User: A lone arginine among glutamates stands out on one face of this Corynebacterium acyl carrier protein. What can an antibody Fv make of that surface?

Target: MANDTTGISESAKQKLAAAMGGNAAQTSDAKAPESTEERVVSIVEDATGISREEISPKSSLDEDLSVDSLTLVDIAVRLEEEFNVEIEDEAINKIATVGQLVKLVEMRIS

Starting Fv: VH: EVQLVESGGGLIQPGGSLRLSCAASGLTLSDYLMSWVRQAPGKGLEWVSVLYRDGNTYYAGSVKGRFTISRDNSKNTLYLQMNSLRAEDTAVYYCARPFYGSALAVWGQGTTVTVSS VL: DIQMTQSPSSLSASVGDRVTITCRASQSIKDKLNWYQQKPGKAPKLLIYAADYLQSGVPSRFSGSGSGTDFTLTISSLQPEDFATYYCQQYNNRRSWTFGPGTKVDIK

Backbone model:
């Protein structure tokens, strides 16, 4: 498998690594374990272009971070890939803040 | 697995210079703002400096003009260059990184700087 | 510059007691306040961020409240491992962060 990041998502890489090992083996592209919260914030940062030092759990996705419907779906897809979970449209559309988004992900990981 | 390890502390005379290092493992320093915080013996925490991701740096008034925060991405290491050291700079120096805003979630164990004749 | 004060400067309490520590800013810092715990000889540990959000791995007996200028850290049932000094920290001014002077908690 070529490590061409334009052709392969991060979720696909993580899923492949998990399937091969049974326990996750770190790849050269995987960061050291960050908390779930930190990983969610990284995705929000990447999707919005807003630096993490300007993000808080009280940040409104709409009002503070200018996340529209399309960006919210993009965030949901990135989270599904990162954590190997499913996030329904109904669930993601109820999320108003970064803190709520973190809680949603935490509930799905268990 | 995430660690910050400070080094470079020691005994130095007033007017001298030291460079502190903060080596990171388990994280990429350039993804975060980074900060130095110090604590004089028997005293509270004092913020020293911050380096933001965009390259902007800021310093406490007590060290501005004497201290310089910097980063070497190839070594994944943060630095604090300390010049014109004074007795008042005697402290344990911590490096730290946040995750939200400036909430310092990861700290090193500190390195001790003693400025004395 | 934003000055931070804490009250009390020190206290002694028994295991099981409810402990309350206050932090006051000289001007509004909104909710941009963090709380840290520091045990002797150790680096500080983040407890609370954004005034009232509990850091991962911190026991639920810790809670934060407040906004503007007045903030409170509460330990609902003090445990022996809570012997430490507690610091608040503002970051509303991104060019100049400020820690409070600390509150030392001794366990009887």
């Amino acid at each position: 498998m070529a490590n061409d990041t334009t052709g392969i998502s991060e979720s696909a890489k993580q899923k492949l690594a998990a399937a091969m090992g049974g326990n996750a083996a770190q790849t050269s592209d995987a960061k050291a374990p960050e908390s779930t919260e930190e990983r969610v914030v990284s995705i929000v940062e990447d999707a919005t272009g807003i630096s993490r030092e300007e993000i808080s759990p009280k940040s409104s996705l709409d009002e503070d971070l200018s996340v529209d419907s399309l960006t919210l779906v993009d965030i949901a897809v990135r989270l599904e890939e990162e954590f190997n979970v499913e996030i329904e449209d109904e669930a993601i559309n109820k999320i108003a803040t970064v803190g709520q988004l973190v809680k949603l992900v935490e509930m799905r990981i268990s | 697995e995430v660690q910050l390890v400070e080094s470079g502390g020691g005994l130095i005379q007033p007017g001298g210079s030291l460079r502190l290092s903060c080596a990171a493992s388990g994280l990429t320093l350039s993804d975060y703002l980074m900060s130095w915080v110090r604590q004089a013996p028997g005293k509270g925490l004092e913020w020293v400096s911050v380096l933001y991701r965009d390259g902007n740096t800021y310093y406490a008034g007590s060290v501005k003009g004497r201290f310089t925060i910097s980063r070497d991405n190839s070594k994944n290491t943060l630095y604090l260059q300390m010049n014109s050291l004074r007795a008042e700079d005697t402290a344990v120096y911590y490096c730290a990184r946040p995750f939200y805003g400036s909430a310092l979630a990861v700290w090193g164990q500190g390195t001790t700087v003693t400025v004395s004749s | 510059d934003i000055q931070m004060t804490q009250s009390p400067s020190s206290l002694s309490a028994s295991v099981g007691d409810r402990v309350t520590i206050t932090c006051r800013a000289s001007q509004s810092i909104k909710d941009k306040l963090n709380w840290y715990q520091q045990k002797p000889g150790k680096a500080p540990k983040l407890l609370i961020y954004a005034a009232d959000y509990l850091q991962s791995g911190v026991p639920s007996r810790f809670s934060g409240s407040g906004s503007g200028t007045d903030f409170t850290l509460t330990i609902s049932s003090l445990q022996p491992e809570d012997f430490a000094t507690y610091y608040c920290q503002q970051y509303n001014n991104r060019r100049s962060w400020t820690f409070g002077p600390g509150t030392k908690v001794d366990i009887k």

Model: That is Arg52, on a short helix beside Glu53 and near the helix bearing Glu37, Glu38 and Glu45. All structures and binding effects here are computed, not measured in a laboratory. Binder residues are marked VH or VL, unmarked ones are the target's, and numbering is sequential along each chain. The starting Fv, our first incumbent, has no reliable pose.

User: What do VH G101Q and VL D52N do together?

Model: Predicted affinity is lower. They add an amide side chain to CDR-H3 and remove a charge from CDR-L2, but neither design docks reliably, so contacts cannot say why.

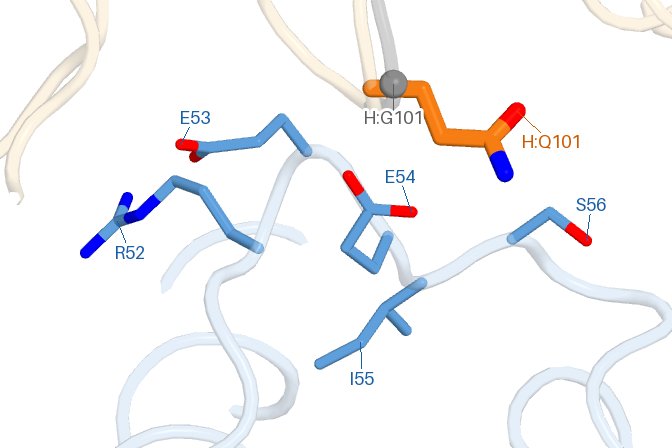
VH G101Q near Arg52 and Ile55, with the old side chain gray, the new one orange and target residues blue. Here and below, any dashes link polar atoms that lie close in one sampled model; the description keeps to bonds found in a majority of the models.

User: And VL D52E?

Model: This candidate is predicted to bind more weakly. The acid is one carbon longer, and the pose remains uncertain.

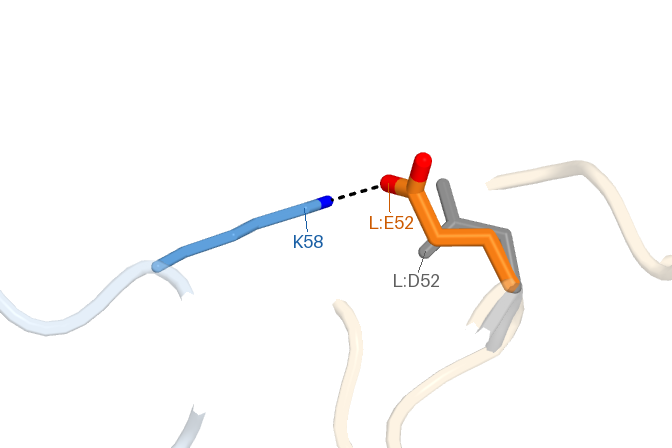
VL D52E near Lys58.

User: What about VH F99E with VL Y53F?

Model: The predicted effect is negative. CDR-H3 trades a ring for an acid and CDR-L2 loses a hydroxyl, with no dependable pose to interpret.

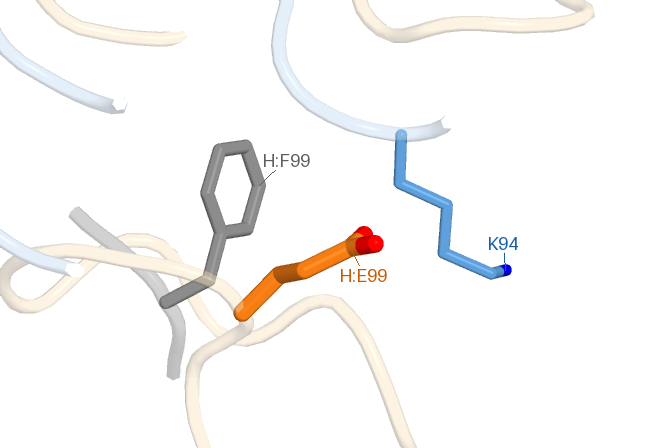
VH F99E near Lys94.

User: What about VH R53W, in CDR-H2?

Model: It is predicted to be harmful. Losing a positive charge might matter against an acidic target, though the docking is too uncertain to tell.

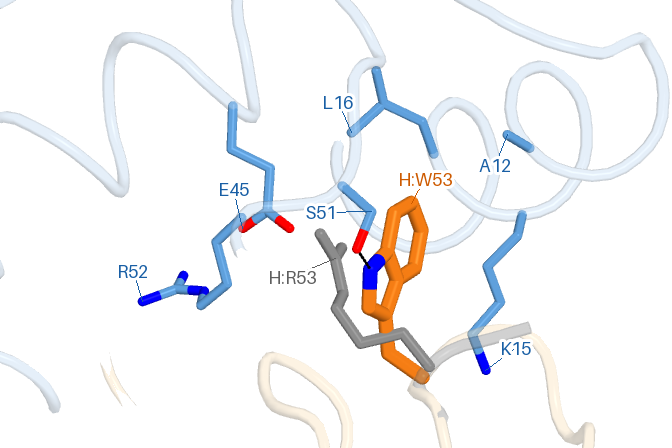
VH R53W near Glu45, Ser51 and Arg52.

User: How does VH A105N with VL Y49K fare?

Model: Predicted affinity is higher, and this becomes the incumbent. A credible pose appears, with VH Asn105 in CDR-H3 hydrogen bonding to Glu38. VL Lys49, a framework residue, forms a salt bridge with Glu37 and rests against Pro57. Both suit an acidic helix, and this candidate cannot divide the credit.

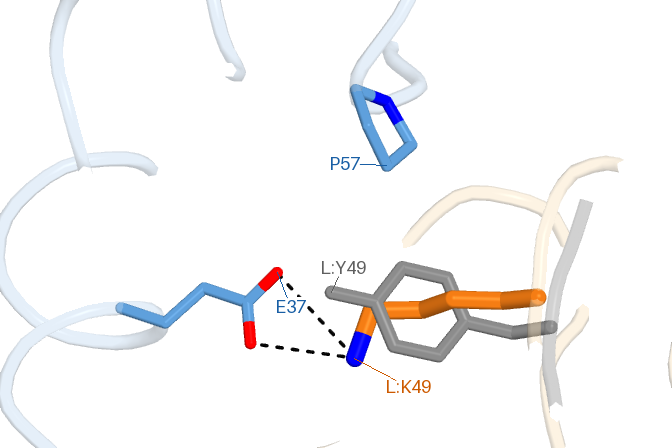
VL Y49K with Glu37 and Pro57.

User: What does VL Y53F do alone?

Model: It is predicted to be harmless, with no real gain, so tyrosine stays. The pose shifts, yet either ring lies against Pro57, Gly99 and Lys103, suggesting the hydroxyl matters little.

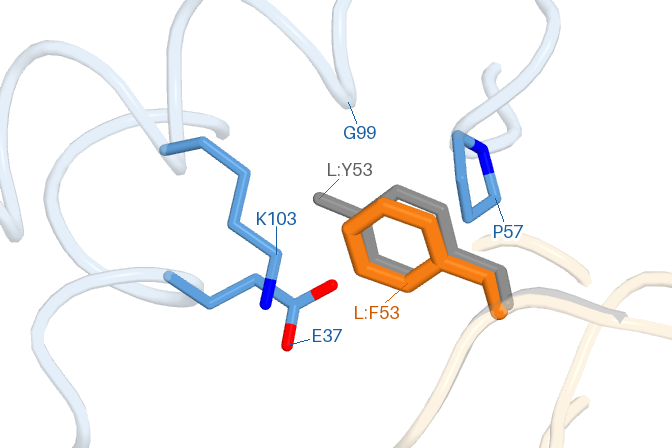
VL Y53F with Pro57, Gly99 and Lys103.

User: And VH R53Q with VH N105Y?

Model: The pair is predicted to bind more weakly, and no reliable pose remains. In the incumbent, VH Arg53 forms a salt bridge with Glu45, despite the like charge of Arg52 nearby, and VH Asn105 bonds to Glu38. Glutamine lacks the charge and tyrosine is much bulkier than asparagine, so either could be responsible.

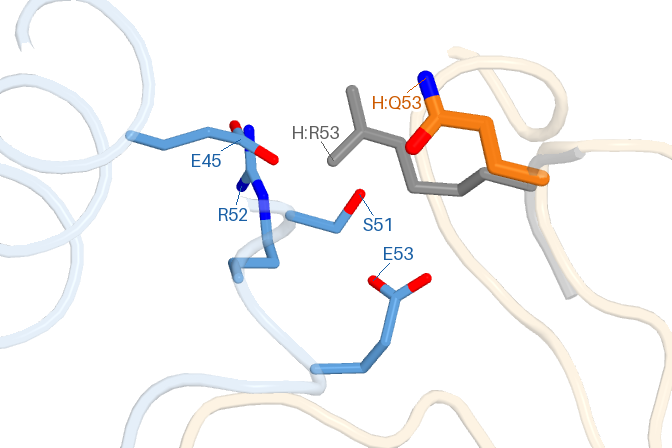
VH R53Q near Glu45, Arg52 and Glu53.

User: What happens with VH P98I, in CDR-H3?

Model: Predicted affinity is much higher, making this the incumbent. Neither residue keeps steady contact with the target, but Arg52 gains backbone hydrogen bonds involving VH Asp31 and VH Phe99, plus packing from VH Arg53. Meanwhile VH Gly101 loses its backbone bond to Ile55, and VL Lys49 leaves Pro57. Removing proline's constraint may let the loop settle better around Arg52.

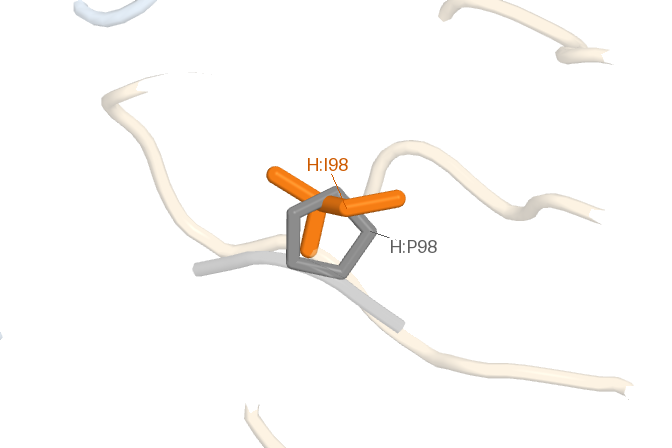
VH P98I, with no target residue close enough to draw.

User: And VH Y100R, further along that loop?

Model: The predicted effect is strongly negative, and the docking becomes uncertain. VH Tyr100 hydrogen bonds to Glu37 and nestles against it, Val41, Arg52, Ile55, Ser56 and Pro57. Arginine could pair with the acid, but probably cannot replace a broad ring in this partly hydrophobic spot.

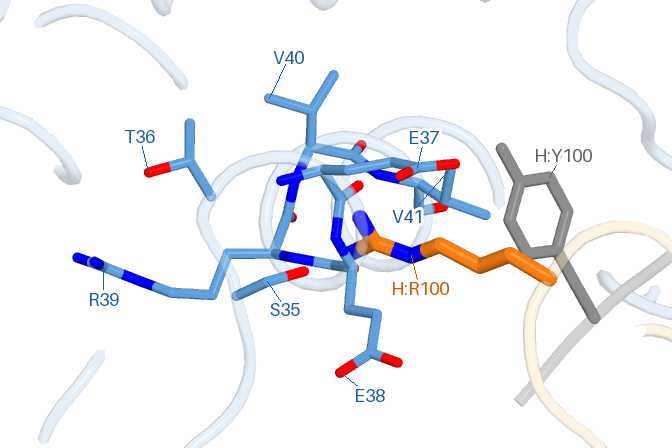
VH Y100R near Glu37, Glu38 and Val41.

User: What about VH Y52H with VH F99R?

Model: They are predicted to be very harmful, leaving no trustworthy pose. VH Tyr52 in CDR-H2 leans on Glu53, while VH Phe99 covers Glu34, Glu38, Val41 and Arg52. That patch may prefer a nonpolar ring despite its acids, although the histidine could also contribute.

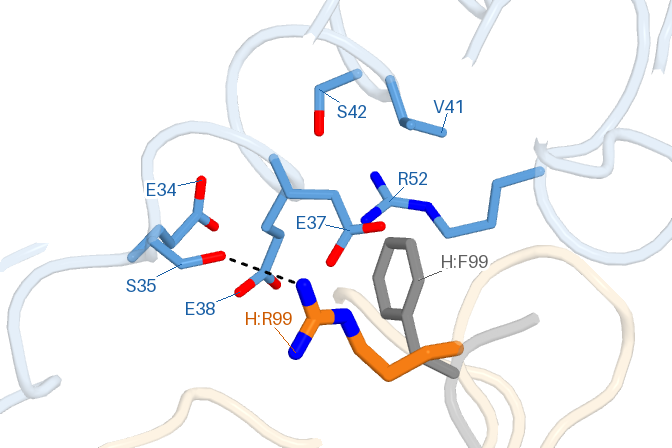
VH F99R among Glu34, Glu38, Val41 and Arg52.

User: How about VH Y52K with VL Y53L?

Model: Predicted affinity is far lower. VH Lys52 turns packing on Glu53 into a salt bridge, while VL Leu53 keeps Pro57 but trades Gly99 and Lys103 for Lys58. The pose shifts, and VH Asp31 pairs with Lys31. The contacts to Arg52 gained with VH P98I disappear, which may outweigh the new ion pairs.

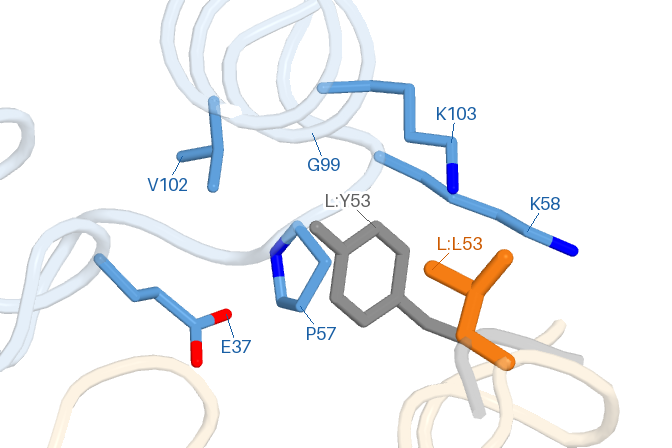
VL Y53L with Pro57, Lys58, Gly99 and Lys103.

User: What do VH F99E and VL Y53F do on this incumbent?

Model: The candidate is predicted to bind far more weakly. VH Glu99 keeps only the ring's packing on Glu38 and brings negative charge close to Glu37 and Glu38. In the shifted pose, VH Gly101 gains backbone bonds to Arg52 and Ile55, but VH Asp31 and VH Arg53 lose contacts with Arg52. VL Phe53 keeps tyrosine's contacts, so repulsion and the lost VH ring are likelier causes.

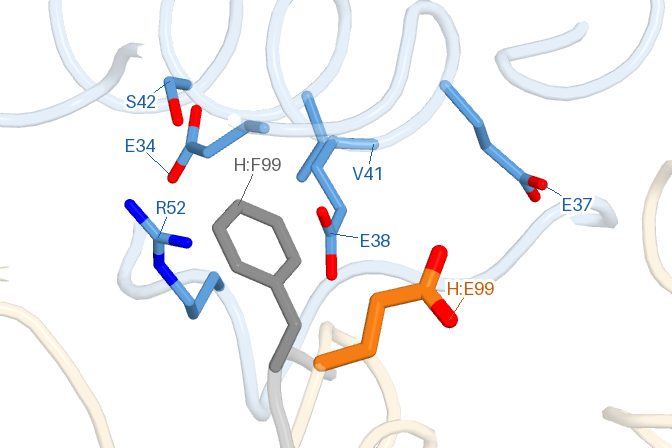
VH F99E among Glu37, Glu38, Val41 and Arg52.

User: And VH Y32L with VH L33Y, in CDR-H1?

Model: The predicted effect is strongly negative. VH Leu32 cannot make tyrosine's hydrogen bond to Glu34. VH Tyr33 keeps leucine's contact with Glu53, reaches Arg52 and bonds to Glu45. However, the pose moves, VH Asp31 releases Arg52, and VH Arg53 loses contacts with Ser51 and Arg52. The relocated ring may disturb its neighbours.

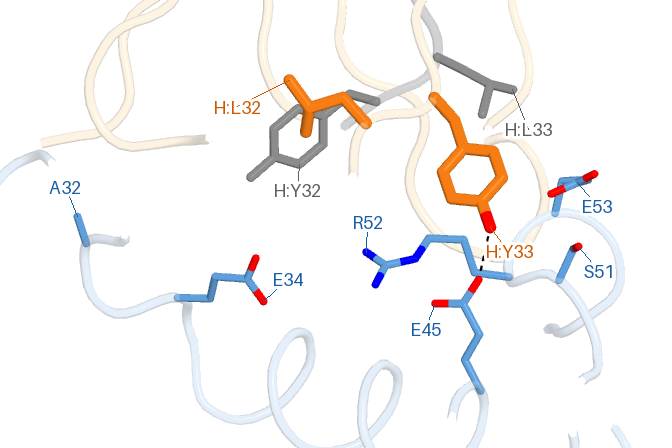
VH Y32L and VH L33Y with Glu34, Glu45, Arg52 and Glu53.

User: What about VH Y100T with VL Y53I?

Model: Predicted affinity is much lower, with no dependable pose. Both rings around Pro57 give way to shorter, branched side chains. Threonine retains a hydroxyl but probably cannot span Glu37, Val41 and Ile55, though its share of the loss is unknown.

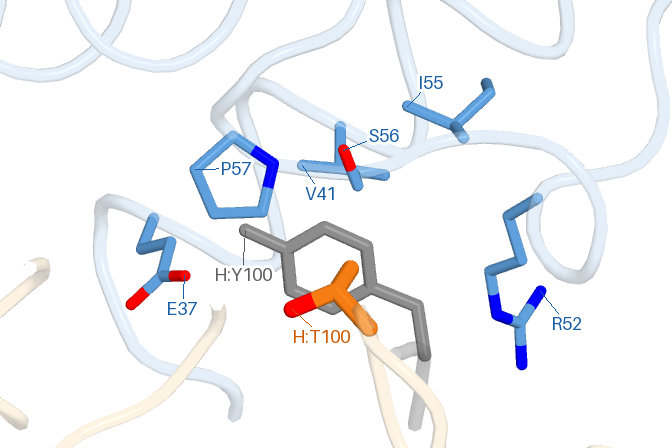
VH Y100T near Glu37, Val41, Ile55 and Pro57.

User: What does VL K49Y do?

Model: This reversion is predicted to be very harmful. Tyrosine hydrogen bonds to Glu37 and touches Pro57, but the salt bridge is gone, and the pose shifts VL Tyr53 from Gly99 toward Lys58. As a lone substitution, it shows that lysine matters here, probably through its charge.

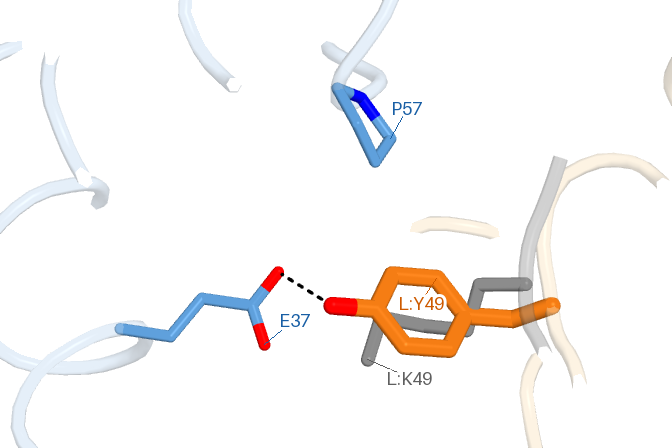
VL K49Y with Glu37 and Pro57.

User: And VH L33S with VH G101L?

Model: The pair is predicted to bind much more tightly and becomes the incumbent. VH Gly101 only grazes Ile55, whereas leucine lies against Ser56 and Pro57. VH Ser33 gives up most of leucine's contact with Glu53. As the pose adjusts, VL Tyr53 reaches Glu37, while VH Tyr52 leaves Glu53, VH Tyr100 leaves Ser56 and VL Ala50 leaves Pro57. Nonpolar cover for the proline is a plausible benefit, but neither substitution is tested alone.

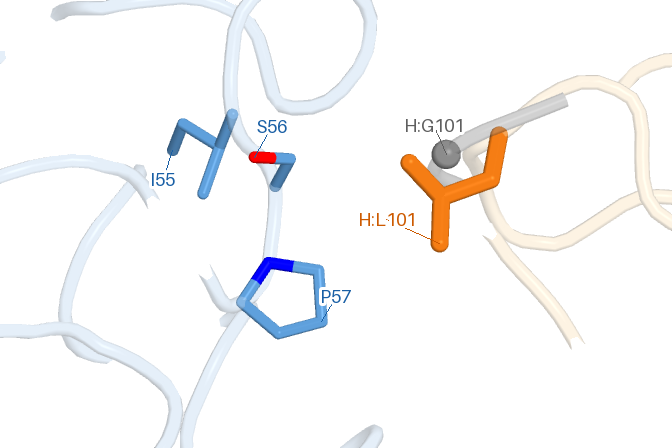
VH G101L with Ile55, Ser56 and Pro57.

User: How does VH G26Q with VH Y100R fare?

Model: Predicted affinity is far lower, and the pose becomes unreliable. VH Gly26 in CDR-H1 merely brushes Asp29 and Pro33, whereas VH Tyr100 still bonds to Glu37 and fills the space between Val41 and Pro57. Given the earlier VH Y100R result, losing that ring probably suffices.

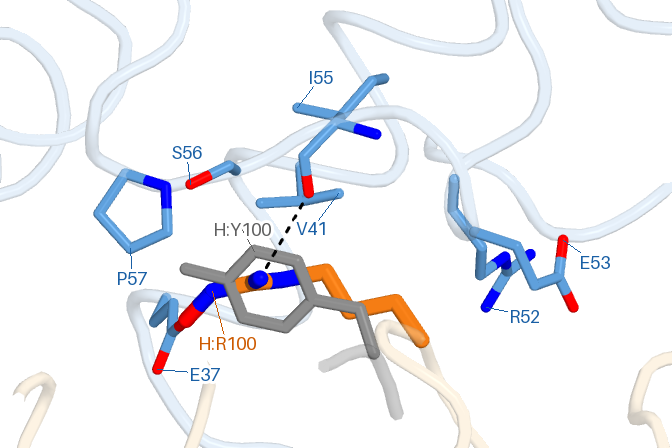
VH Y100R near Glu37, Val41, Arg52 and Pro57.

User: Which design is best overall?

Model: The incumbent carrying VH L33S, P98I, G101L and A105N with VL Y49K. Its interface is confidently modelled, and its predicted affinity is much higher than the start's.

Final Fv: VH: EVQLVESGGGLIQPGGSLRLSCAASGLTLSDYSMSWVRQAPGKGLEWVSVLYRDGNTYYAGSVKGRFTISRDNSKNTLYLQMNSLRAEDTAVYYCARIFYLSALNVWGQGTTVTVSS VL: DIQMTQSPSSLSASVGDRVTITCRASQSIKDKLNWYQQKPGKAPKLLIKAADYLQSGVPSRFSGSGSGTDFTLTISSLQPEDFATYYCQQYNNRRSWTFGPGTKVDIK

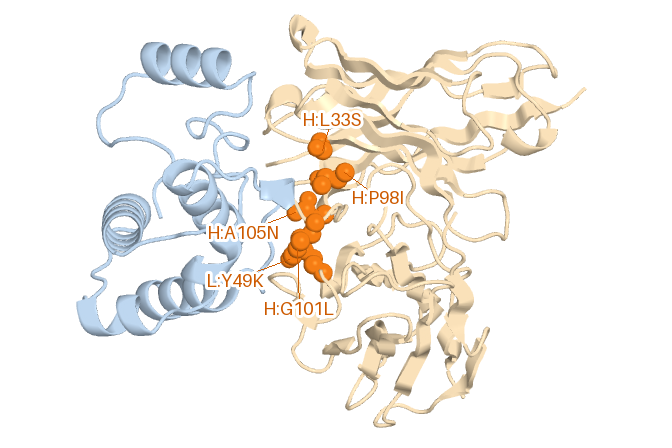
The final complex, with the target pale blue, the binder pale orange and side chains that differ from the start as orange spheres.

User: What does this target want from a binder?

Model: The predictions favor an aromatic centre, with VH Phe99 and especially VH Tyr100 against Val41 and Arg52. Isoleucine beats proline at VH 98, apparently by shaping the loop. Pro57 is covered by a ring at VL 53 and by VH Leu101, which arrives together with the small VH Ser33.

Around that centre, they favor positive charges and hydrogen bond donors facing the acids: VL Lys49 at Glu37, VH Arg97 and VH Asn105 at Glu38, VH Arg53 at Glu45 and Glu53, and VH Tyr32 at Glu34. VL Asp31 and VL Asp52 complement Lys58. Several of these pairings are never tested alone.

They argue against replacing the central rings with charged or small side chains, placing an acid beside Glu37 and Glu38, removing the charge at VL 49, or gaining a salt bridge at the expense of the contacts around Arg52.